# Designing an antibody against a DUF2249 domain-containing protein

Our target is a DUF2249 domain-containing protein from Candidatus Thioglobus.

Here is its sequence: MQEIDVRDFPPCEPLEISLKAAQALQGVERVKIIHKQIPYPLFEMLKTQGFKYTLEEKSANLFHVIISKG

And here is our starting antibody Fv, numbered sequentially along each chain: VH: DVKLVESGGGLVKLGGSLKLSCAASGFTGLYYLMSWVRQTPEKRLELVAVIEDESDETYYPDTVKGRFTISRDNAQNTLYLQMSSLKSEDTALYYCARFVFLLDGFEAYWGQGTTLTVSS VL: DVVMTQTPLSLPVSLGDQASISCRSSQSLDDGYGDNQLHWYLQKPGQSPKLLIYKASNRASGVPDRFSGSGSGTDFTLKISRVEAEDLGVYFCSQTRQIRPTFGGGTKLEIK

Predicted complex (target, then binder):
Amino acid sequence: MQEIDVRDFPPCEPLEISLKAAQALQGVERVKIIHKQIPYPLFEMLKTQGFKYTLEEKSANLFHVIISKG
Amino acid sequence: DVKLVESGGGLVKLGGSLKLSCAASGFTGLYYLMSWVRQTPEKRLELVAVIEDESDETYYPDTVKGRFTISRDNAQNTLYLQMSSLKSEDTALYYCARFVFLLDGFEAYWGQGTTLTVSS
Amino acid sequence: DVVMTQTPLSLPVSLGDQASISCRSSQSLDDGYGDNQLHWYLQKPGQSPKLLIYKASNRASGVPDRFSGSGSGTDFTLKISRVEAEDLGVYFCSQTRQIRPTFGGGTKLEIK
Repeated sequence: MQEIDVRDFPPCEPLEISLKAAQALQGVERVKIIHKQIPYPLFEMLKTQGFKYTLEEKSANLFHVIISKG
Repeated sequence: DVKLVESGGGLVKLGGSLKLSCAASGFTGLYYLMSWVRQTPEKRLELVAVIEDESDETYYPDTVKGRFTISRDNAQNTLYLQMSSLKSEDTALYYCARFVFLLDGFEAYWGQGTTLTVSS
Repeated sequence: DVVMTQTPLSLPVSLGDQASISCRSSQSLDDGYGDNQLHWYLQKPGQSPKLLIYKASNRASGVPDRFSGSGSGTDFTLKISRVEAEDLGVYFCSQTRQIRPTFGGGTKLEIK
């Protein structure tokens, strides 16, 4: 499973990077995106495009979002 | 319309157990958190359990961790709170609450609450 | 946990007064997407809390424009330009920057 860390990017780039990574998935692939904040705007975008995802809070500034095709 | 209705409250002795239910209807949100929030006799609000939309990940404050368990049955649109090892400080009005996160908005829904009284 | 501190705890007013309530968080509520994950609720006597302001400055549906929210980061303010009898109750701030929301201690708005 590929991991992409977006914690140190400027505002808005974490959403764009996460969405592009999701759109690049093939078959049963999954990607983990490591965020500094809960990416609330991403979840609506993912659901409307048919992706599945999970959110896990690891610590105050560490969140894992795992994305797969629906 | 979204509606949340809590039930199952009552009088329980110290160290006892009780299970609360929350019937939910009218949901249309894309991403949400379901939660139990209690209001103490002093009117302070404390979230005691939350369950995440897709993953069923659960989170608790230290004050109830290990004693309270949130769960849900999506087929019945019902949220539960199993409480055990009850203490006097658990006496409160327990709300079921749903927080909906939208791209350009936010919504919050609360039920009427159900009362738990823990007696000595 | 993100600690939310409200001041004052009690705010006695006369009808028509301006009211101001402060909420301070122990951590920044900036969500990295241009918003602050800070919300205000009003709980009228005998009722459940109702959303008043979301994301620091946005009025929820049906909320009169005499209510306004401001602030960012760790410092937030709710203002009522002219208090009416229907505005009486307890005001709570809350954060959703973390998955488990936390609440301020409340501010009781009451008539002198």

Every structure and binding outcome here is a prediction, with no measured affinity behind it.

## Step 1: Heavy-chain Ser55

We begin with arginine in place of heavy-chain Ser55, in CDR-H2. The serine rests against target Thr54 and hydrogen-bonds to the backbone of target Leu55.

Predicted binding is reduced, so the starting design remains our baseline. The variant cannot be placed reliably, but a long arginine probably fits poorly so close to the target's backbone.

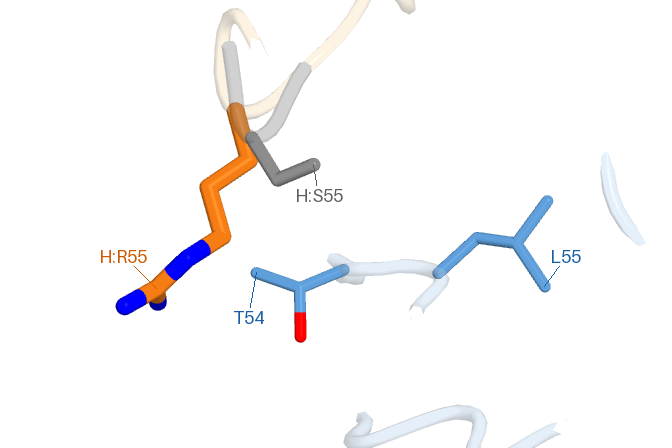
Arginine (orange) in place of heavy-chain Ser55 (gray), with target Thr54 and Leu55 (blue). Only one of the repeated predictions is pictured each time, with dashes for its possible hydrogen bonds; the text goes by what most predictions agree on, which may be fewer bonds.

## Step 2: Light-chain Thr96

Next comes serine in place of light-chain Thr96, a CDR-L3 residue whose backbone hydrogen-bonds to target Tyr40.

The replacement is predicted to be neutral. That bond survives, as we might expect when it needs no side chain, and the backbone of heavy-chain Gly29 picks up a bond to target Lys47. We keep the threonine.

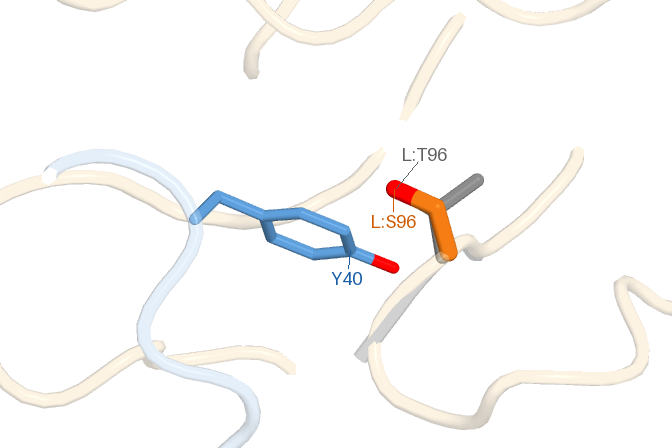
Serine in place of light-chain Thr96, beside target Tyr40.

## Step 3: Light-chain Asp31

What about proline in place of light-chain Asp31? This CDR-L1 aspartate only grazes target Gln37.

The variant ranks lower, and we leave it behind. Its binding geometry is uncertain, though proline restricts the backbone and may disturb a loop shape that aspartate supports.

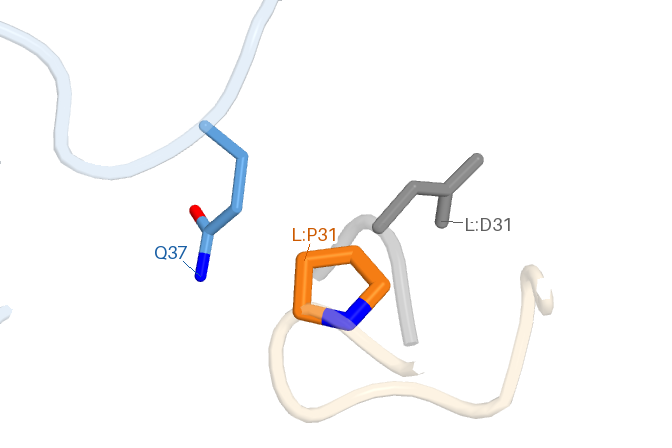
Proline in place of light-chain Asp31, overlaid on the baseline pose near target Gln37.

## Step 4: Heavy-chain Glu57 and light-chain Gly32

Now we have aspartate in place of heavy-chain Glu57 and glutamine in place of light-chain Gly32. The glutamate, in CDR-H2, sits near another negative charge, target Glu56. The glycine, in CDR-L1, brushes target Pro11 and Gln37.

The modelled interaction gets much weaker, and neither replacement stays. No dependable structure emerges. Aspartate keeps the negative charge, and glutamine may crowd or strain its loop, but we cannot separate their effects.

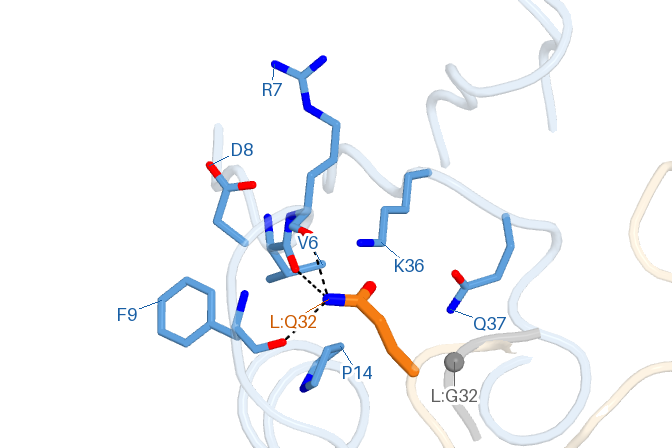
Glutamine in place of light-chain Gly32, with target residues including Phe9, Pro14, Lys36 and Gln37.

## Step 5: Heavy-chain Tyr31 and Asp53

This step puts glutamate in place of heavy-chain Tyr31 and glutamine in place of heavy-chain Asp53. The CDR-H1 tyrosine lies against target Tyr40, Phe43 and Tyr53, while the CDR-H2 aspartate forms a salt bridge with target Lys47.

The pair is predicted to be severely damaging, so the baseline holds. We have no trustworthy pose, but offering an acid to an aromatic patch and taking away a lysine's charged partner could each contribute.

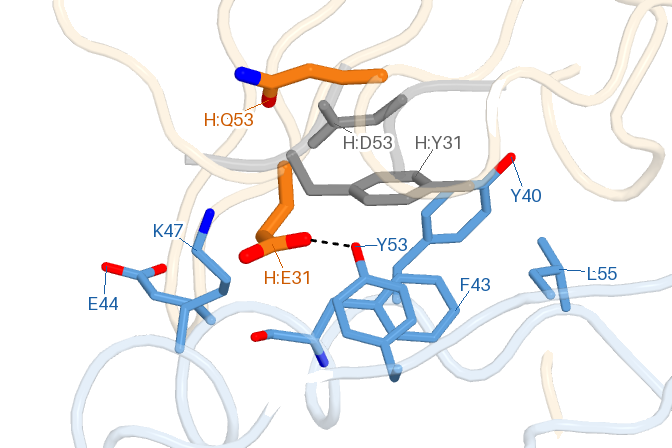
Glutamate and glutamine in place of heavy-chain Tyr31 and Asp53, near target Tyr40, Phe43, Lys47 and Tyr53.

## Step 6: Light-chain Gln98

Consider asparagine in place of light-chain Gln98. From CDR-L3, the glutamine leans on target Glu57 and Ala60 and hydrogen-bonds to that alanine's backbone.

Predicted binding is reduced, and we retain glutamine. The new contacts are unresolved. Since both side chains carry an amide, the likely issue is reach, with asparagine one carbon shorter.

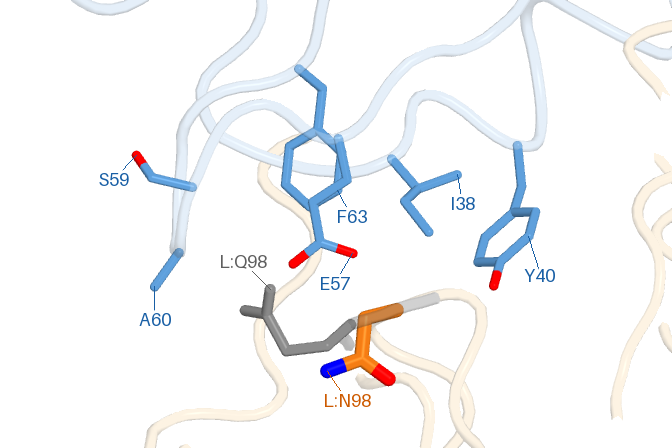
Asparagine in place of light-chain Gln98, near target Glu57, Ser59, Ala60 and Phe63.

## Step 7: Heavy-chain Phe101

We move to CDR-H3, with tyrosine in place of heavy-chain Phe101, whose ring packs against target Tyr40.

This ranks lower and is dropped. The new ring still meets Tyr40, so the contacts don't explain the result. Perhaps the added hydroxyl gives up water without finding a partner.

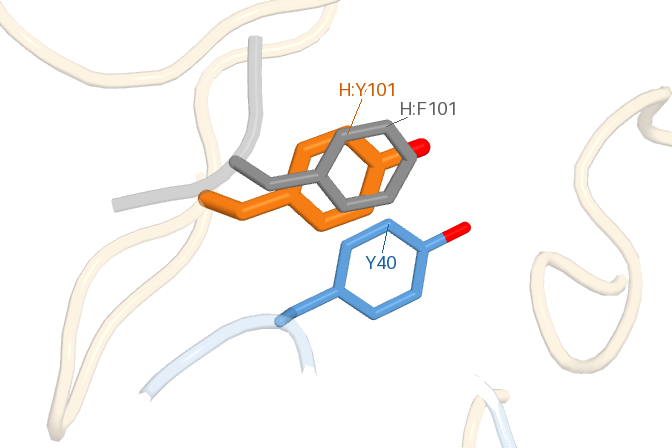
Tyrosine in place of heavy-chain Phe101, beside target Tyr40.

## Step 8: Heavy-chain Leu102 and light-chain Tyr33

Here we have valine in place of heavy-chain Leu102 and arginine in place of light-chain Tyr33. The CDR-H3 leucine hardly reaches target Glu44, whereas the CDR-L1 tyrosine covers target Leu15, Pro39 and Pro41.

Together they are predicted to be strongly deleterious, and we keep neither. The variant's placement is uncertain. Arginine seems ill suited to that nonpolar patch, but valine, branching next to the backbone, could also distort its own loop.

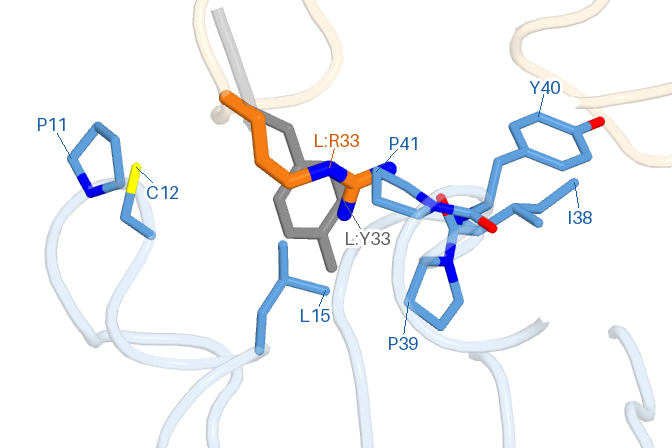
Arginine in place of light-chain Tyr33, overlaid on the baseline pose near target Leu15, Pro39 and Pro41.

## Step 9: Light-chain Asp31

Back in CDR-L1, we try tyrosine in place of light-chain Asp31, which makes that faint contact with target Gln37.

The modelled interaction gets weaker, so aspartate stays. Yet look at the tyrosine: it packs against target Gln37, Ile38 and Tyr40, hydrogen-bonds to the Ile38 backbone, and bonds through its own backbone to Gln37. New hydrogen bonds also form elsewhere.

Meanwhile, light-chain Arg97 stops packing against target Gln37, and light-chain Gln98 lets go of target Ala60. The ring may win its contacts at its neighbours' expense. Together with the proline result, this suggests that aspartate helps preserve the local arrangement of loops.

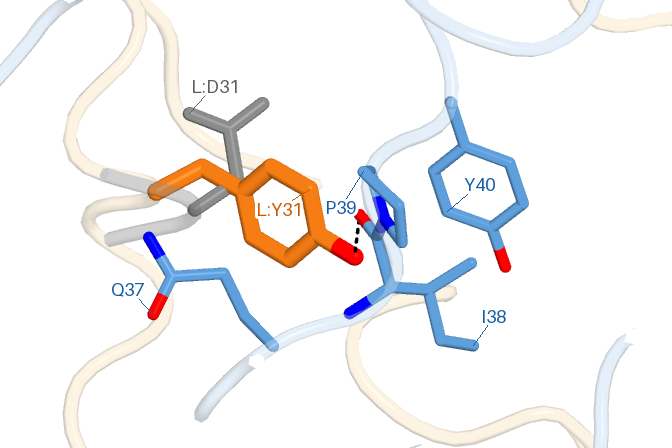
Tyrosine in place of light-chain Asp31, with target Gln37, Ile38, Pro39 and Tyr40.

## Step 10: Heavy-chain Leu103

Now take isoleucine in place of heavy-chain Leu103. This CDR-H3 leucine touches target Pro41, and its backbone hydrogen-bonds to target Glu44.

Predicted binding is improved, giving us a new baseline. Isoleucine preserves those interactions and also packs against target Glu44 and Met45. Elsewhere, light-chain Arg97 gains a hydrogen bond to the backbone of target Ala60. Leucine and isoleucine are the same size, so the different branching probably fits this helix better.

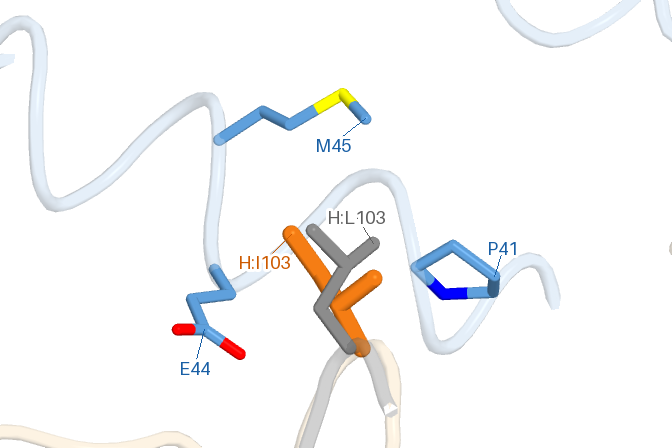
Isoleucine in place of heavy-chain Leu103, with target Pro41, Glu44 and Met45.

## Step 11: Heavy-chain Glu57 and light-chain Gln98

This step combines lysine in place of heavy-chain Glu57 with leucine in place of light-chain Gln98. Recall that the glutamate faces target Glu56, while the glutamine contacts target Glu57 and Ala60, bonding to the latter's backbone.

The pair is predicted to be advantageous, and both join the baseline. Lysine lies against target Glu56 and forms a salt bridge, plausibly turning repulsion into attraction. Leucine keeps the packing without the hydrogen bond. It is no longer than asparagine, so its nonpolar surface may make up for limited reach. Still, we cannot credit either replacement alone.

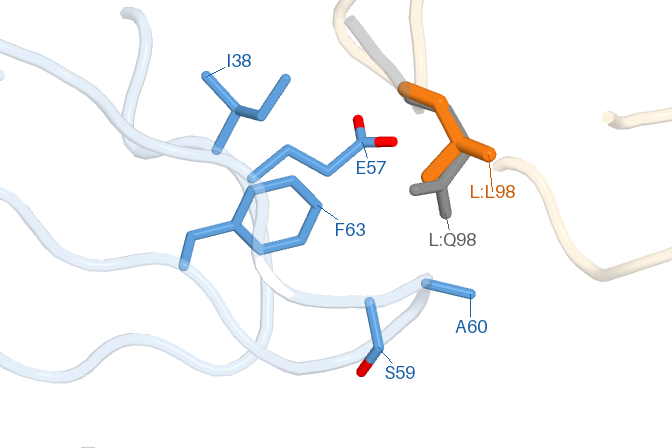
Leucine in place of light-chain Gln98, near target Ile38, Glu57, Ala60 and Phe63.

## Step 12: Heavy-chain Met34

What happens with glutamate in place of heavy-chain Met34? This CDR-H1 methionine has no lasting contact with the target.

Predicted binding is essentially unchanged. Glutamate doesn't engage the target either, which probably explains why. That tells us little about how the antibody's fold would bear the charge, and methionine remains.

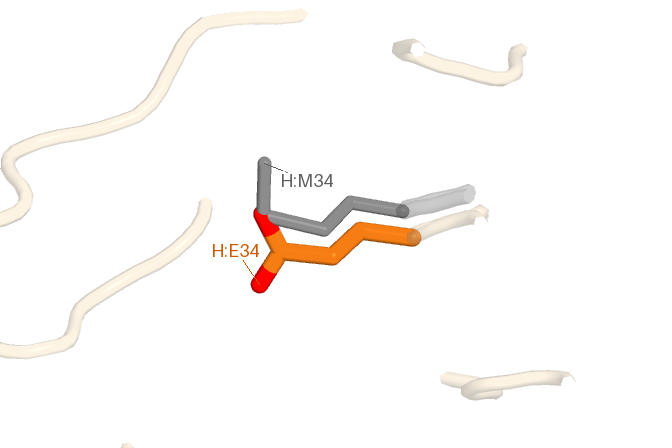
Glutamate in place of heavy-chain Met34, with no target residue near enough to show.

## Step 13: Heavy-chain Leu102

We return to CDR-H3 for glycine in place of heavy-chain Leu102, which just skims target Glu44.

The variant ranks higher and becomes the baseline. Glycine's contact with Glu44 is equally marginal, so the contacts offer no explanation. Less bulk or a freer backbone might help the loop settle, something the earlier valine would be less able to allow.

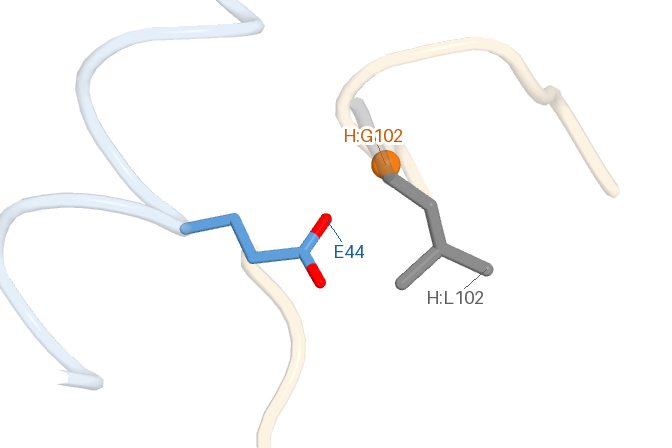
Glycine in place of heavy-chain Leu102, near target Glu44.

## Step 14: Heavy-chain Phe101

Next door, we try isoleucine in place of heavy-chain Phe101, the ring that meets target Tyr40.

This is predicted to be deleterious, and phenylalanine stays. Isoleucine still touches Tyr40, but heavy-chain Ile103 shifts from target Met45 back toward Pro41, and light-chain Arg97 loses a bond to the backbone of target Lys36. With tyrosine also ranking lower, the site seems to prefer a flat, wholly nonpolar ring.

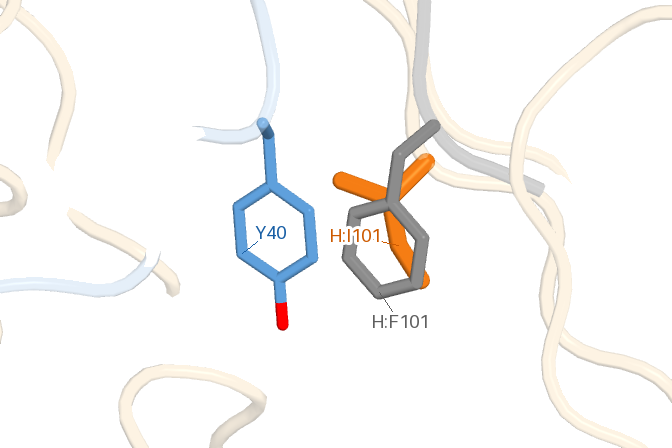
Isoleucine in place of heavy-chain Phe101, beside target Tyr40.

## Step 15: Heavy-chain Tyr31

Now consider arginine in place of heavy-chain Tyr31, which sits among target Tyr40, Phe43 and Tyr53.

The modelled interaction gets weaker, so we keep tyrosine. Arginine reaches Phe43 and Tyr53 but loses Tyr40. This patch probably favors an aromatic partner over a charged one, which would also fit the glutamate in step 5.

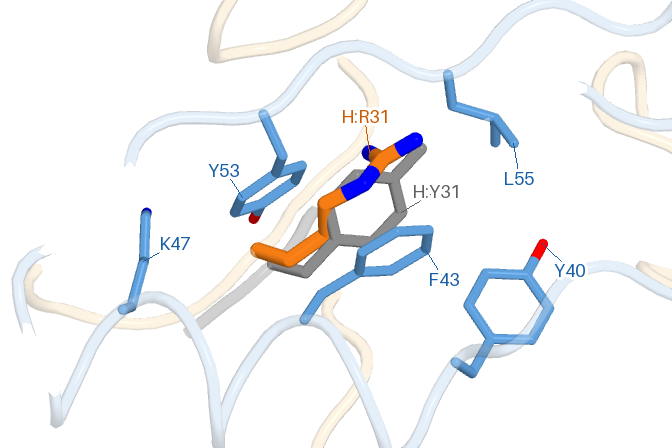
Arginine in place of heavy-chain Tyr31, with target Tyr40, Phe43, Lys47, Tyr53 and Leu55.

## Step 16: Light-chain Tyr33

Here is histidine in place of light-chain Tyr33, the CDR-L1 ring lying over target Leu15, Pro39 and Pro41.

The replacement is predicted to be tolerated, with no clear gain, and the baseline stands. Histidine holds Leu15 and Pro41 but misses Pro39, while heavy-chain Ile103 regains contact with target Pro41. A smaller ring apparently covers enough of this patch.

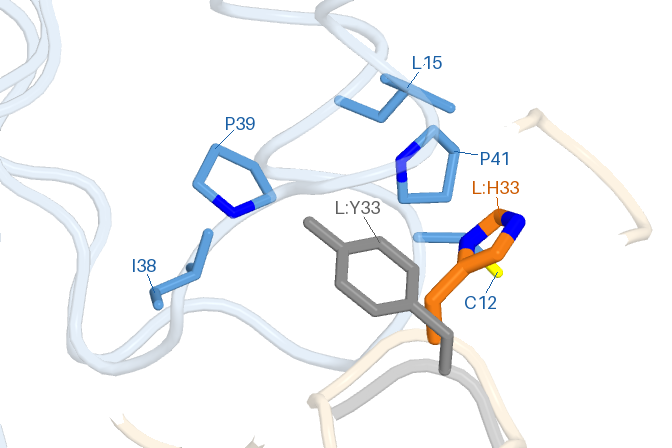
Histidine in place of light-chain Tyr33, near target Leu15, Pro39 and Pro41.

## The resulting design

Our best design carries lysine, glycine and isoleucine in place of heavy-chain Glu57, Leu102 and Leu103, respectively, and leucine in place of light-chain Gln98. It ranks far higher than the start, and its interface is predicted with confidence.

Here is its sequence: VH: DVKLVESGGGLVKLGGSLKLSCAASGFTGLYYLMSWVRQTPEKRLELVAVIEDESDKTYYPDTVKGRFTISRDNAQNTLYLQMSSLKSEDTALYYCARFVFGIDGFEAYWGQGTTLTVSS VL: DVVMTQTPLSLPVSLGDQASISCRSSQSLDDGYGDNQLHWYLQKPGQSPKLLIYKASNRASGVPDRFSGSGSGTDFTLKISRVEAEDLGVYFCSQTRLIRPTFGGGTKLEIK

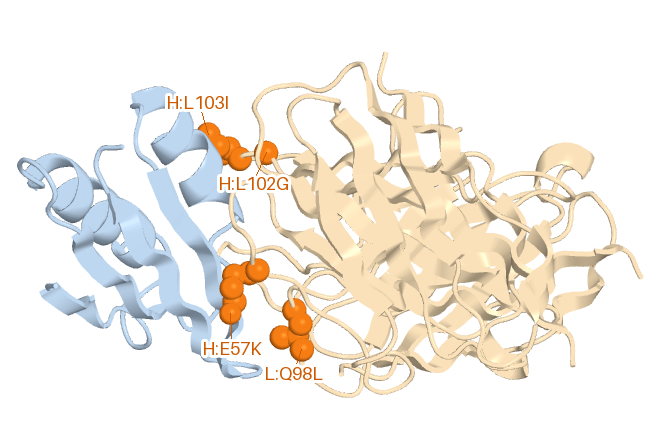
The final complex, with the target pale blue, the antibody pale orange, and side chains that differ from the start as orange spheres.

## What this target wants from a binder

The predictions favor rings around the target helix that carries Tyr40. That means tyrosine at heavy-chain 31, phenylalanine at heavy-chain 101, and tyrosine or histidine at light-chain 33. Along the same helix they favor isoleucine at heavy-chain 103, with glycine just before it.

They also appear to favor complementary charges. Heavy-chain Asp53 and Glu54 pair with target Lys47, and heavy-chain Lys57 meets target Glu56, although the final model shows packing there without the salt bridge. That lysine's predicted benefit is seen only alongside light-chain Leu98.

Along the target's strand, small heavy-chain Ser55 is preferred to arginine. Heavy-chain Glu52 and Tyr59 and light-chain Arg97 and Ile99 supply further modelled hydrogen bonds, though no step tests them.

What should we avoid? The predictions argue against charged side chains on the aromatic and nonpolar patches, a hydroxyl or a missing ring at heavy-chain 101, asparagine at light-chain 98, and proline or tyrosine at light-chain 31, where even extra contacts come with weaker predicted binding.